# Nanobody mutants against a Brachypodium distachyon reverse transcriptase zinc-binding domain-containing protein

Target sequence: MAWLHDEGLSEDATCPLCNQELETIDHLLQCPFSRSLWFDALSIFGWGFWTPSPLATLKCWWTDFLSIRGPARKKASSVVLLILREIWLERNCLIFRNIDRPRHIILDGIRLEVARWKEVGLLRD

Starting nanobody, numbered sequentially along the chain: QVQLQESGGGLVQPGGSLRLSCAASGSTSGILLMGWYRQPPGKQREWVATIFIDGVLNYADSVKGRFAISRDNAKNTVYLQMNDLKPEDTAVYYCNALDLDGESWGQGTQVTVSS

Predicted complex (target, then binder):
Amino acid sequence: MAWLHDEGLSEDATCPLCNQELETIDHLLQCPFSRSLWFDALSIFGWGFWTPSPLATLKCWWTDFLSIRGPARKKASSVVLLILREIWLERNCLIFRNIDRPRHIILDGIRLEVARWKEVGLLRD
Amino acid sequence: QVQLQESGGGLVQPGGSLRLSCAASGSTSGILLMGWYRQPPGKQREWVATIFIDGVLNYADSVKGRFAISRDNAKNTVYLQMNDLKPEDTAVYYCNALDLDGESWGQGTQVTVSS
Repeated sequence: MAWLHDEGLSEDATCPLCNQELETIDHLLQCPFSRSLWFDALSIFGWGFWTPSPLATLKCWWTDFLSIRGPARKKASSVVLLILREIWLERNCLIFRNIDRPRHIILDGIRLEVARWKEVGLLRD
Repeated sequence: QVQLQESGGGLVQPGGSLRLSCAASGSTSGILLMGWYRQPPGKQREWVATIFIDGVLNYADSVKGRFAISRDNAKNTVYLQMNDLKPEDTAVYYCNALDLDGESWGQGTQVTVSS
């Protein structure tokens, strides 16, 4: 968490999701908690093998994953944004509200949003 | 890198309203989300609201129903409309953005709610 490292404000830069490594933007992909969620969520669409590696950078992984799909690019982009949003929101809950959520609750939220997309016709491409 | 500039802070009485603005400049095409945080006097910085590139909004429970985040894509500007302000809303408010290269933060704007 780079802004908490401003001089004299905070000494704890450890990732709040896994409590093991420094929090960086890329750790939204690399963290064991995050990677487990990426796998479970991507597997809803049969894309589990696209789960970010422990060394993935946000820029490279995002670019590579979404560059593979021609007609399905919008669908893939929407799915990746949904998963990233849920990880970001859980990070904020842990850091700023001291509340954690079980992973299955986060996944159920993703499933509900996907169902809403199908209901209104957003998941066609 | 993205640069962020906040404006619109000030002194307001309880029950009043303010609108904060955060203008993004630089390499803005890769922005995935923007949001607002605040640091009350003597306390740690806390999350207030986030708007994602696809238009989804999320709010901290303490501001739901009173604050509204919005975005003007043509100006690369995010707003925080703050209504029914209370003394506990007194804080420095910071704008934040996440892009593919990392997080960016503004310099902060002071909001003071006092009678």

All structures and binding outcomes described here came from computation, and none was measured.

## 1. D54W

In the starting design, CDR2 residue D54 formed a salt bridge with target R85. Computed binding went down with tryptophan in its place, and the mutant was set aside. The model could not place it reliably on the target. Tryptophan is bulky and uncharged, so losing the acidic partner of R85 was a plausible cause.

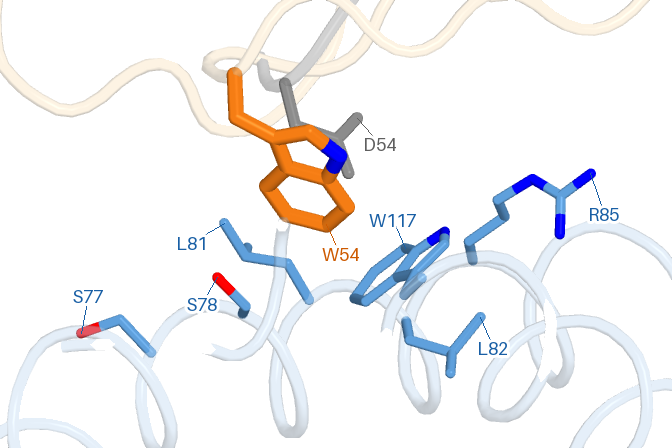
D54W near target L81, L82 and R85, with the old side chain in gray, the new one in orange and target residues in blue. Only one of the repeated predictions is pictured each time, with dashes for its possible hydrogen bonds; the text counts only contacts that most of the models share.

## 2. D101E

CDR3 residue D101 was paired with target K59 through a salt bridge. Predicted affinity increased with glutamate, and this mutant became the current lead. E101 kept the same bridge. Its extra methylene group may have let the carboxylate reach the lysine with less strain.

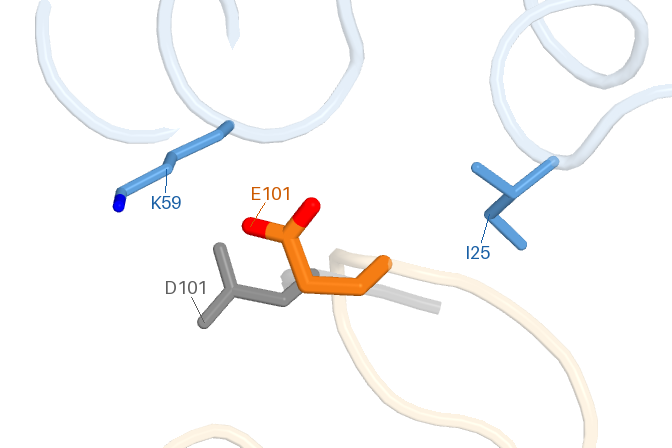
D101E with target I25 and K59.

## 3. D54Q + G102N

In the current lead, D54 lay against target L81 and bridged to R85, while G102 in CDR3 grazed target I25. The mutant scored far below the lead and was dropped. No dependable binding mode emerged. Glutamine, like tryptophan, removed the charge facing R85, but the added side chain at binder position 102 could also have contributed.

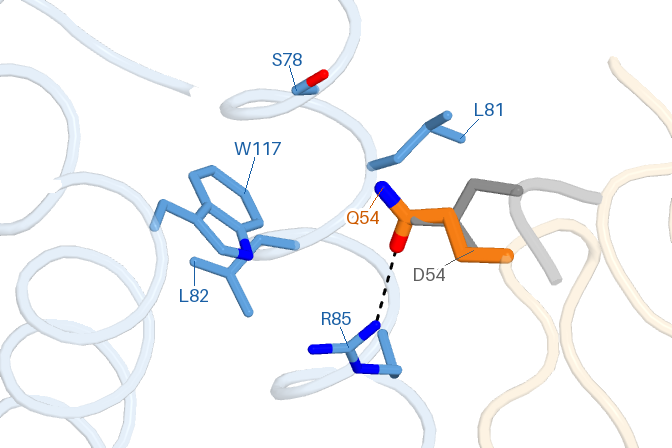
D54Q with target L81, L82 and R85.

## 4. I53L + N58L

Within CDR2, I53 rested on target L81 and N58 on target L89. This pair of mutations was expected to hurt binding and was not kept. Each leucine retained its predecessor's partner. Binder W47 and T50 gained contact with target W88, while binder F52 lost contact with L89. The region seemed to have repacked unfavorably, although neither mutation could be singled out.

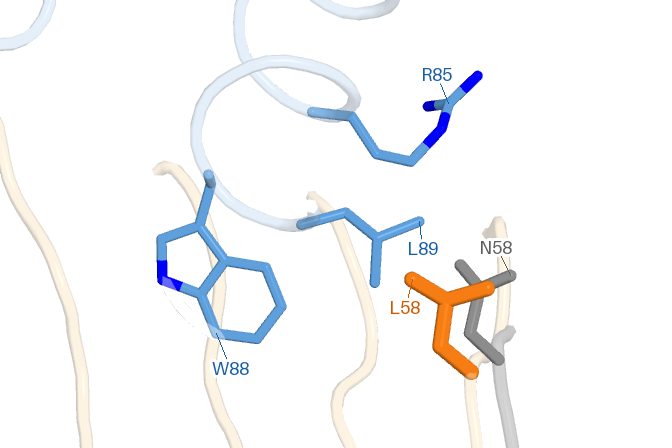
N58L with target R85, W88 and L89.

## 5. D99K + L100I

CDR3 residue D99 only brushed target I25 and L58, whereas its neighbor L100 sat against target L58 and K59. By the model, the mutant was much less likely to bind, so the lead stood. Its position on the target was uncertain. A lysine near target K59 might have been repelled, or isoleucine might have fitted poorly, and the two effects were not separable.

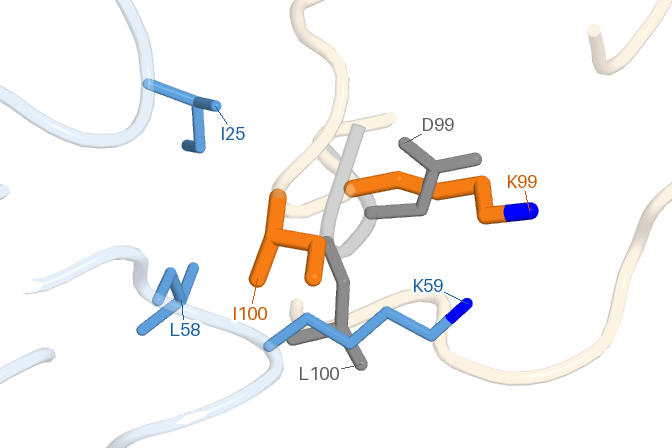
D99K + L100I laid onto the earlier design's pose, with target I25, L58 and K59.

## 6. L32K

In the current lead, CDR1 residue L32 made light contact with target L58 and L84. Computed binding fell sharply with lysine, and the mutation was rejected. The model found no convincing arrangement of the complex. A charged amine was probably a poor substitute for leucine beside these nonpolar side chains.

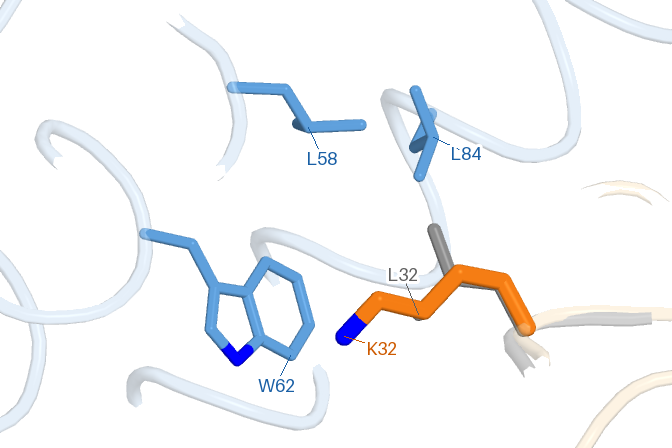
L32K laid onto the earlier design's pose, with target L58, W62 and L84.

## 7. L100V

L100 of CDR3 leaned on target L58 and K59. The valine mutant scored above the current lead and replaced it, carrying E101 forward as well. V100 held both contacts and also met target W62, as leucine had in the starting design. The shorter hydrophobic side chain may have let the loop settle closer to this helical surface.

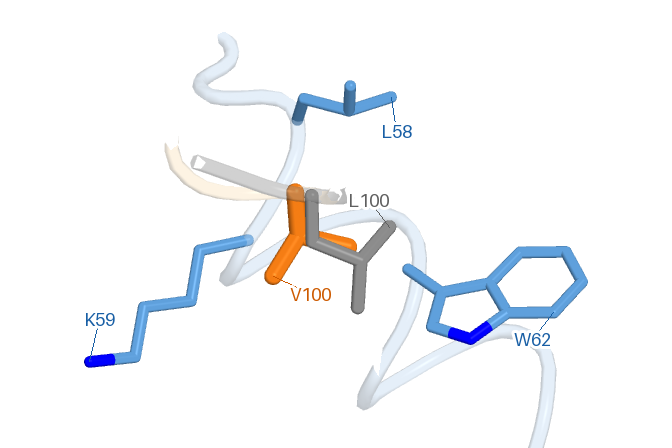
L100V with target L58, K59 and W62.

## 8. D99W

D99 lay at the margin of the CDR3 interface, skimming target I25 and L58. Predicted affinity was essentially unchanged with tryptophan, and the lead was retained. W99 touched the same residues just as lightly, while binder V100 lost contact with target L58. The large ring apparently found no pocket to fill, and the aspartate's charge seemed dispensable.

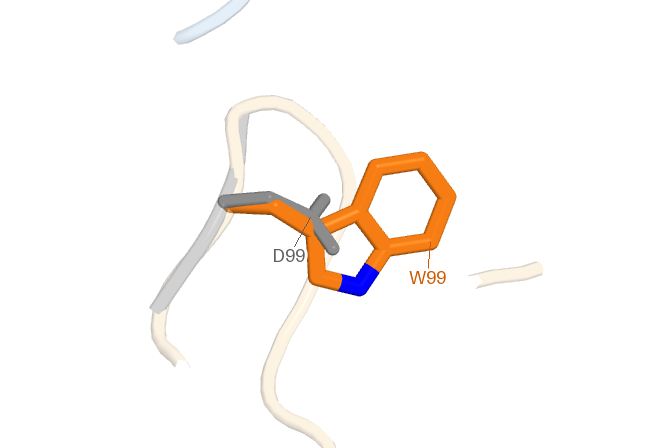
D99W, with no target residue close enough to be drawn.

## 9. I53F + V100L

I53 in CDR2 contacted target L81, and V100 in CDR3 contacted target L58, K59 and W62. Together the mutations were expected to hurt binding badly, and neither was adopted. The nanobody shifted on the target. F53 still met L81, but L100 lacked the K59 contact and framework R45 left target F96. Reversing L100V probably explained part of the drop, and the bulkier phenylalanine may have added to it.

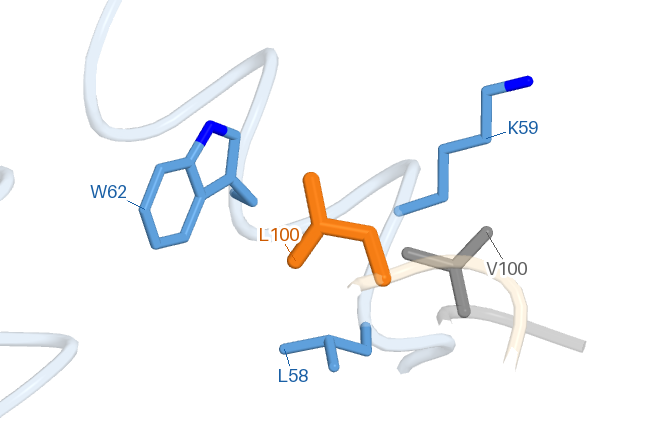
V100L with target L58, K59 and W62.

## 10. S29D

CDR1 residue S29 had no persistent contact with the target. The aspartate mutant scored about level with the current lead and was not carried forward. D29 also stayed clear of the target, which presumably left its new charge with nothing to pair with or repel.

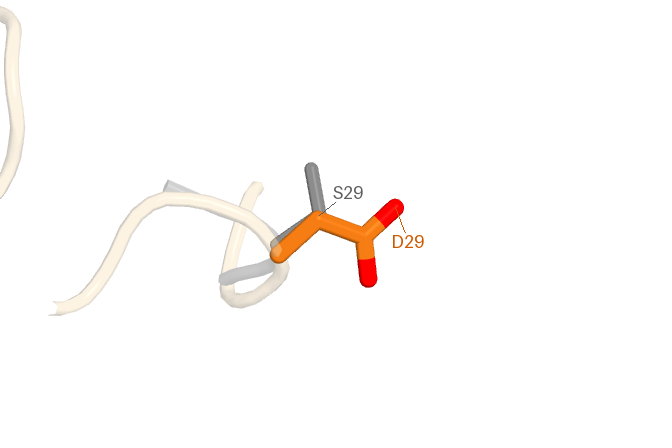
S29D, with no target residue close enough to be drawn.

## 11. V100S

CDR3 residue V100 nestled among target L58, K59 and W62. With serine there, predicted affinity decreased steeply, so valine stayed. S100 remained against target L58 and K59 but no longer reached W62. A small, polar side chain likely covered too little of this hydrophobic patch, suggesting that the advantage of valine over leucine was not a matter of size alone.

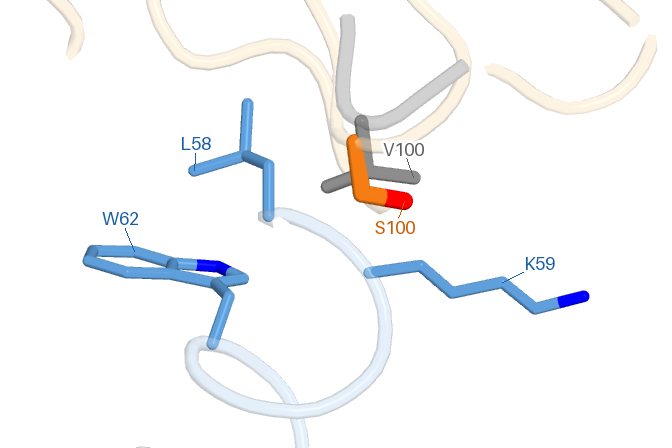
V100S with target L58, K59 and W62.

## 12. L32G

By this stage, L32 of CDR1 was seated against target L58 and W62. The glycine mutant was far less likely to bind, by the model, and was discarded. It had no well-defined placement on the target. Glycine removed the side chain and could have loosened the loop. Together with L32K, this pointed to a need for nonpolar bulk at the position.

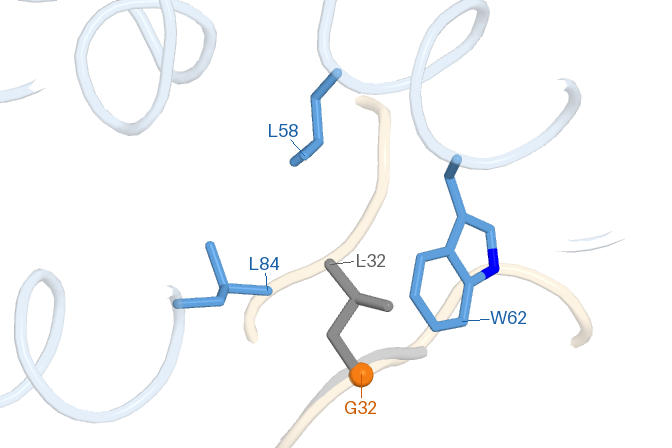
L32G laid onto the earlier design's pose, with target L58, W62 and L84.

## 13. L98Y

CDR3 residue L98 made hydrophobic contact with target I25 and W88. Computed binding went down by a wide margin with tyrosine, leaving the current lead in place. No trustworthy complex was predicted. The space beside these residues may have been too tight for a rigid ring, or too nonpolar for its hydroxyl group.

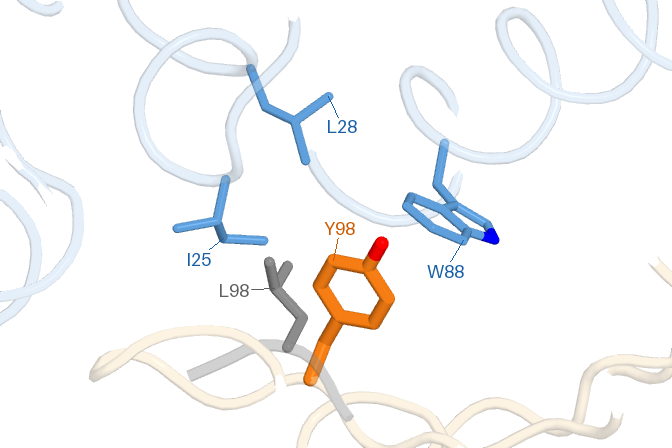
L98Y with target I25, L28 and W88.

## 14. L32A + E103Q

L32 in CDR1 bore on target L58 and W62, and E103 in CDR3 formed a salt bridge with target R91. The mutant ranked well below the current lead in the model and was not pursued. Its binding mode was unresolved. Alanine trimmed hydrophobic bulk, while glutamine removed the charge opposite R91. Because L32G alone had caused a large predicted loss, this result could not establish how much the salt bridge mattered.

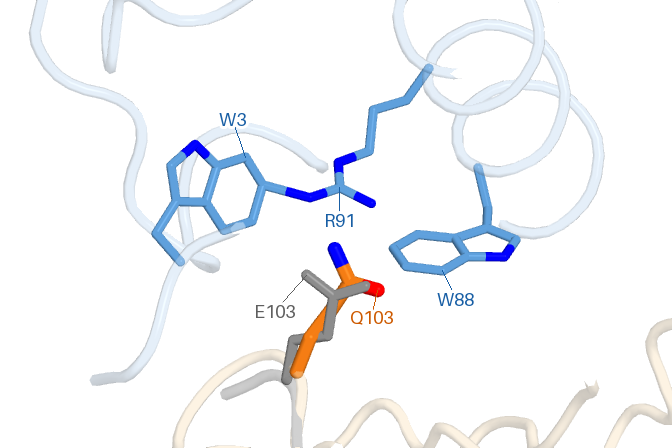
E103Q laid onto the earlier design's pose, with target W3, W88 and R91.

## 15. F52W

CDR2 residue F52 lay across target R85, W88 and L89. Tryptophan was expected neither to help nor to hurt appreciably, and phenylalanine was kept. W52 preserved the R85 and W88 contacts and exchanged L89 for target L84, while framework W105 picked up target W3. The site seemed able to accommodate a larger ring without gaining from it.

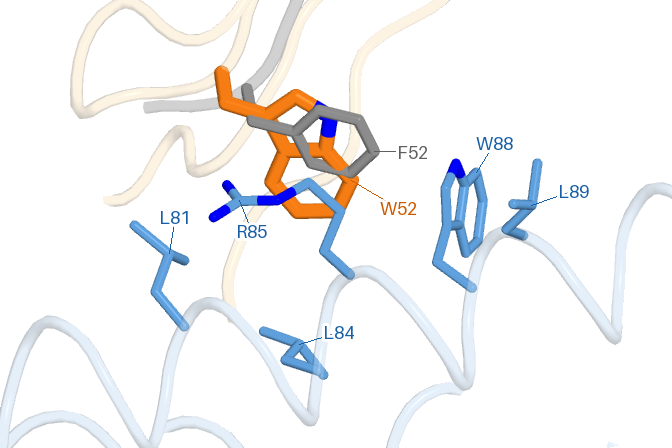
F52W with target L81, L84, R85, W88 and L89.

## 16. N58I

Binder N58, in CDR2, adjoined target L89. Isoleucine brought a large decrease in predicted affinity and was not retained. Binder I58 still touched L89, but F52 no longer did, as in the mutant containing N58L. That lost contact was an incomplete explanation, since F52W had given it up without penalty. Asparagine's polarity or shape may have supported the local structure in a way these aliphatic residues did not.

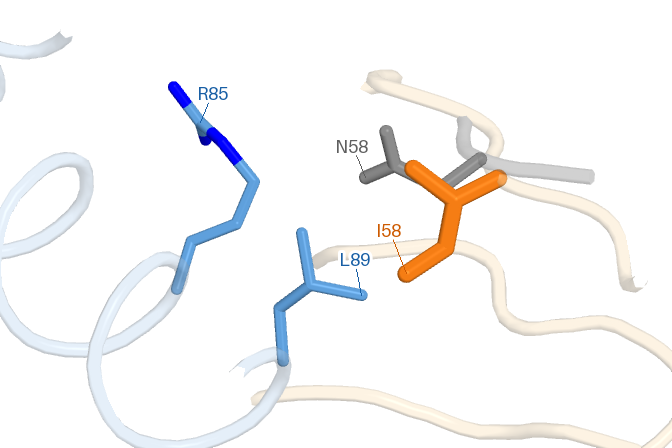
N58I with target R85 and L89.

## 17. L57I + G102S

L57 in CDR2 had no consistent target contact, and G102 in CDR3 was only just in reach of target I25. Computed binding went up, and the mutant became the current lead with both mutations. I57 remained off the interface and S102 still grazed I25, while framework W105 gained contact with target W3. That contact had also appeared with F52W without benefit, so it did not clearly explain the gain. A change in loop conformation was possible, but neither mutation was tested alone.

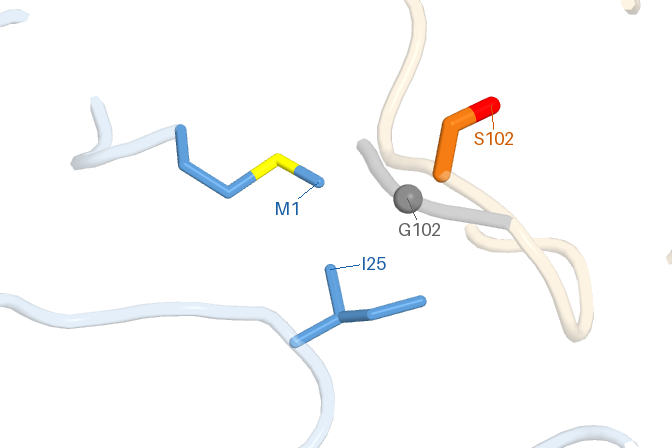
G102S with target M1 and I25.

## 18. F52Y

In the current lead, F52 of CDR2 rested against target R85 and W88. The tyrosine mutant scored far lower in the model, and the lead was unchanged. Y52 kept both contacts, but the nanobody moved on the target. Since the larger tryptophan had been tolerated, the hydroxyl at the tip of the ring was a likelier cause than overall size.

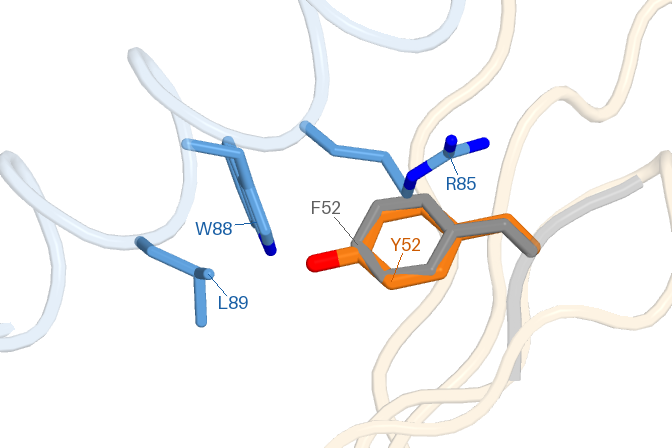
F52Y with target R85, W88 and L89.

## Final design and target preferences

The best design overall was mutant 17, carrying L57I + L100V + E101 in place of D101 + G102S. Its predicted binding was far better than that of the starting nanobody, and its interface was modelled with moderate confidence.

Final sequence: QVQLQESGGGLVQPGGSLRLSCAASGSTSGILLMGWYRQPPGKQREWVATIFIDGVINYADSVKGRFAISRDNAKNTVYLQMNDLKPEDTAVYYCNALDVESESWGQGTQVTVSS

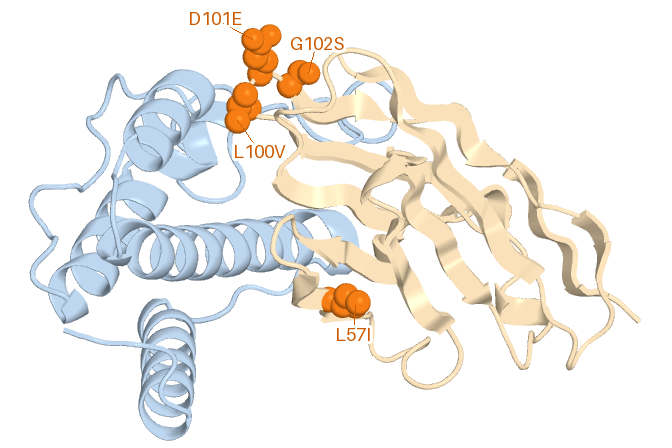
The final complex, with the target in pale blue, the binder in pale orange and side chains that differ from the start as orange spheres.

The predictions favored closely fitted hydrophobic side chains against the target's helices. Target L58 and W62 were best served by leucine at binder position 32 and valine at 100, whose backbone also hydrogen-bonded to that of target K59 in the final model. Around target W88, the model preferred leucine to tyrosine at binder position 98 and accepted phenylalanine or tryptophan at 52. Isoleucine at binder position 53 covered target L81, although its replacements were tested only in combination.

The target's basic residues were met by acidic ones: binder D54 at R85, E101 at K59 and E103 at R91. Glutamate was favored over aspartate at position 101, while the evidence for E103 was less direct. Binder L33 against target W88, Y37 hydrogen-bonded to target N92, and R45 and W105 against target F96 also formed part of the interface but were never varied.

The predictions argued against tiny or charged residues at binder position 32, serine at 100, tyrosine at 52 or 98, loss of the acid at 54, and aliphatic replacements for N58. Added charge at peripheral position 29 or added bulk at 99 offered no computed advantage.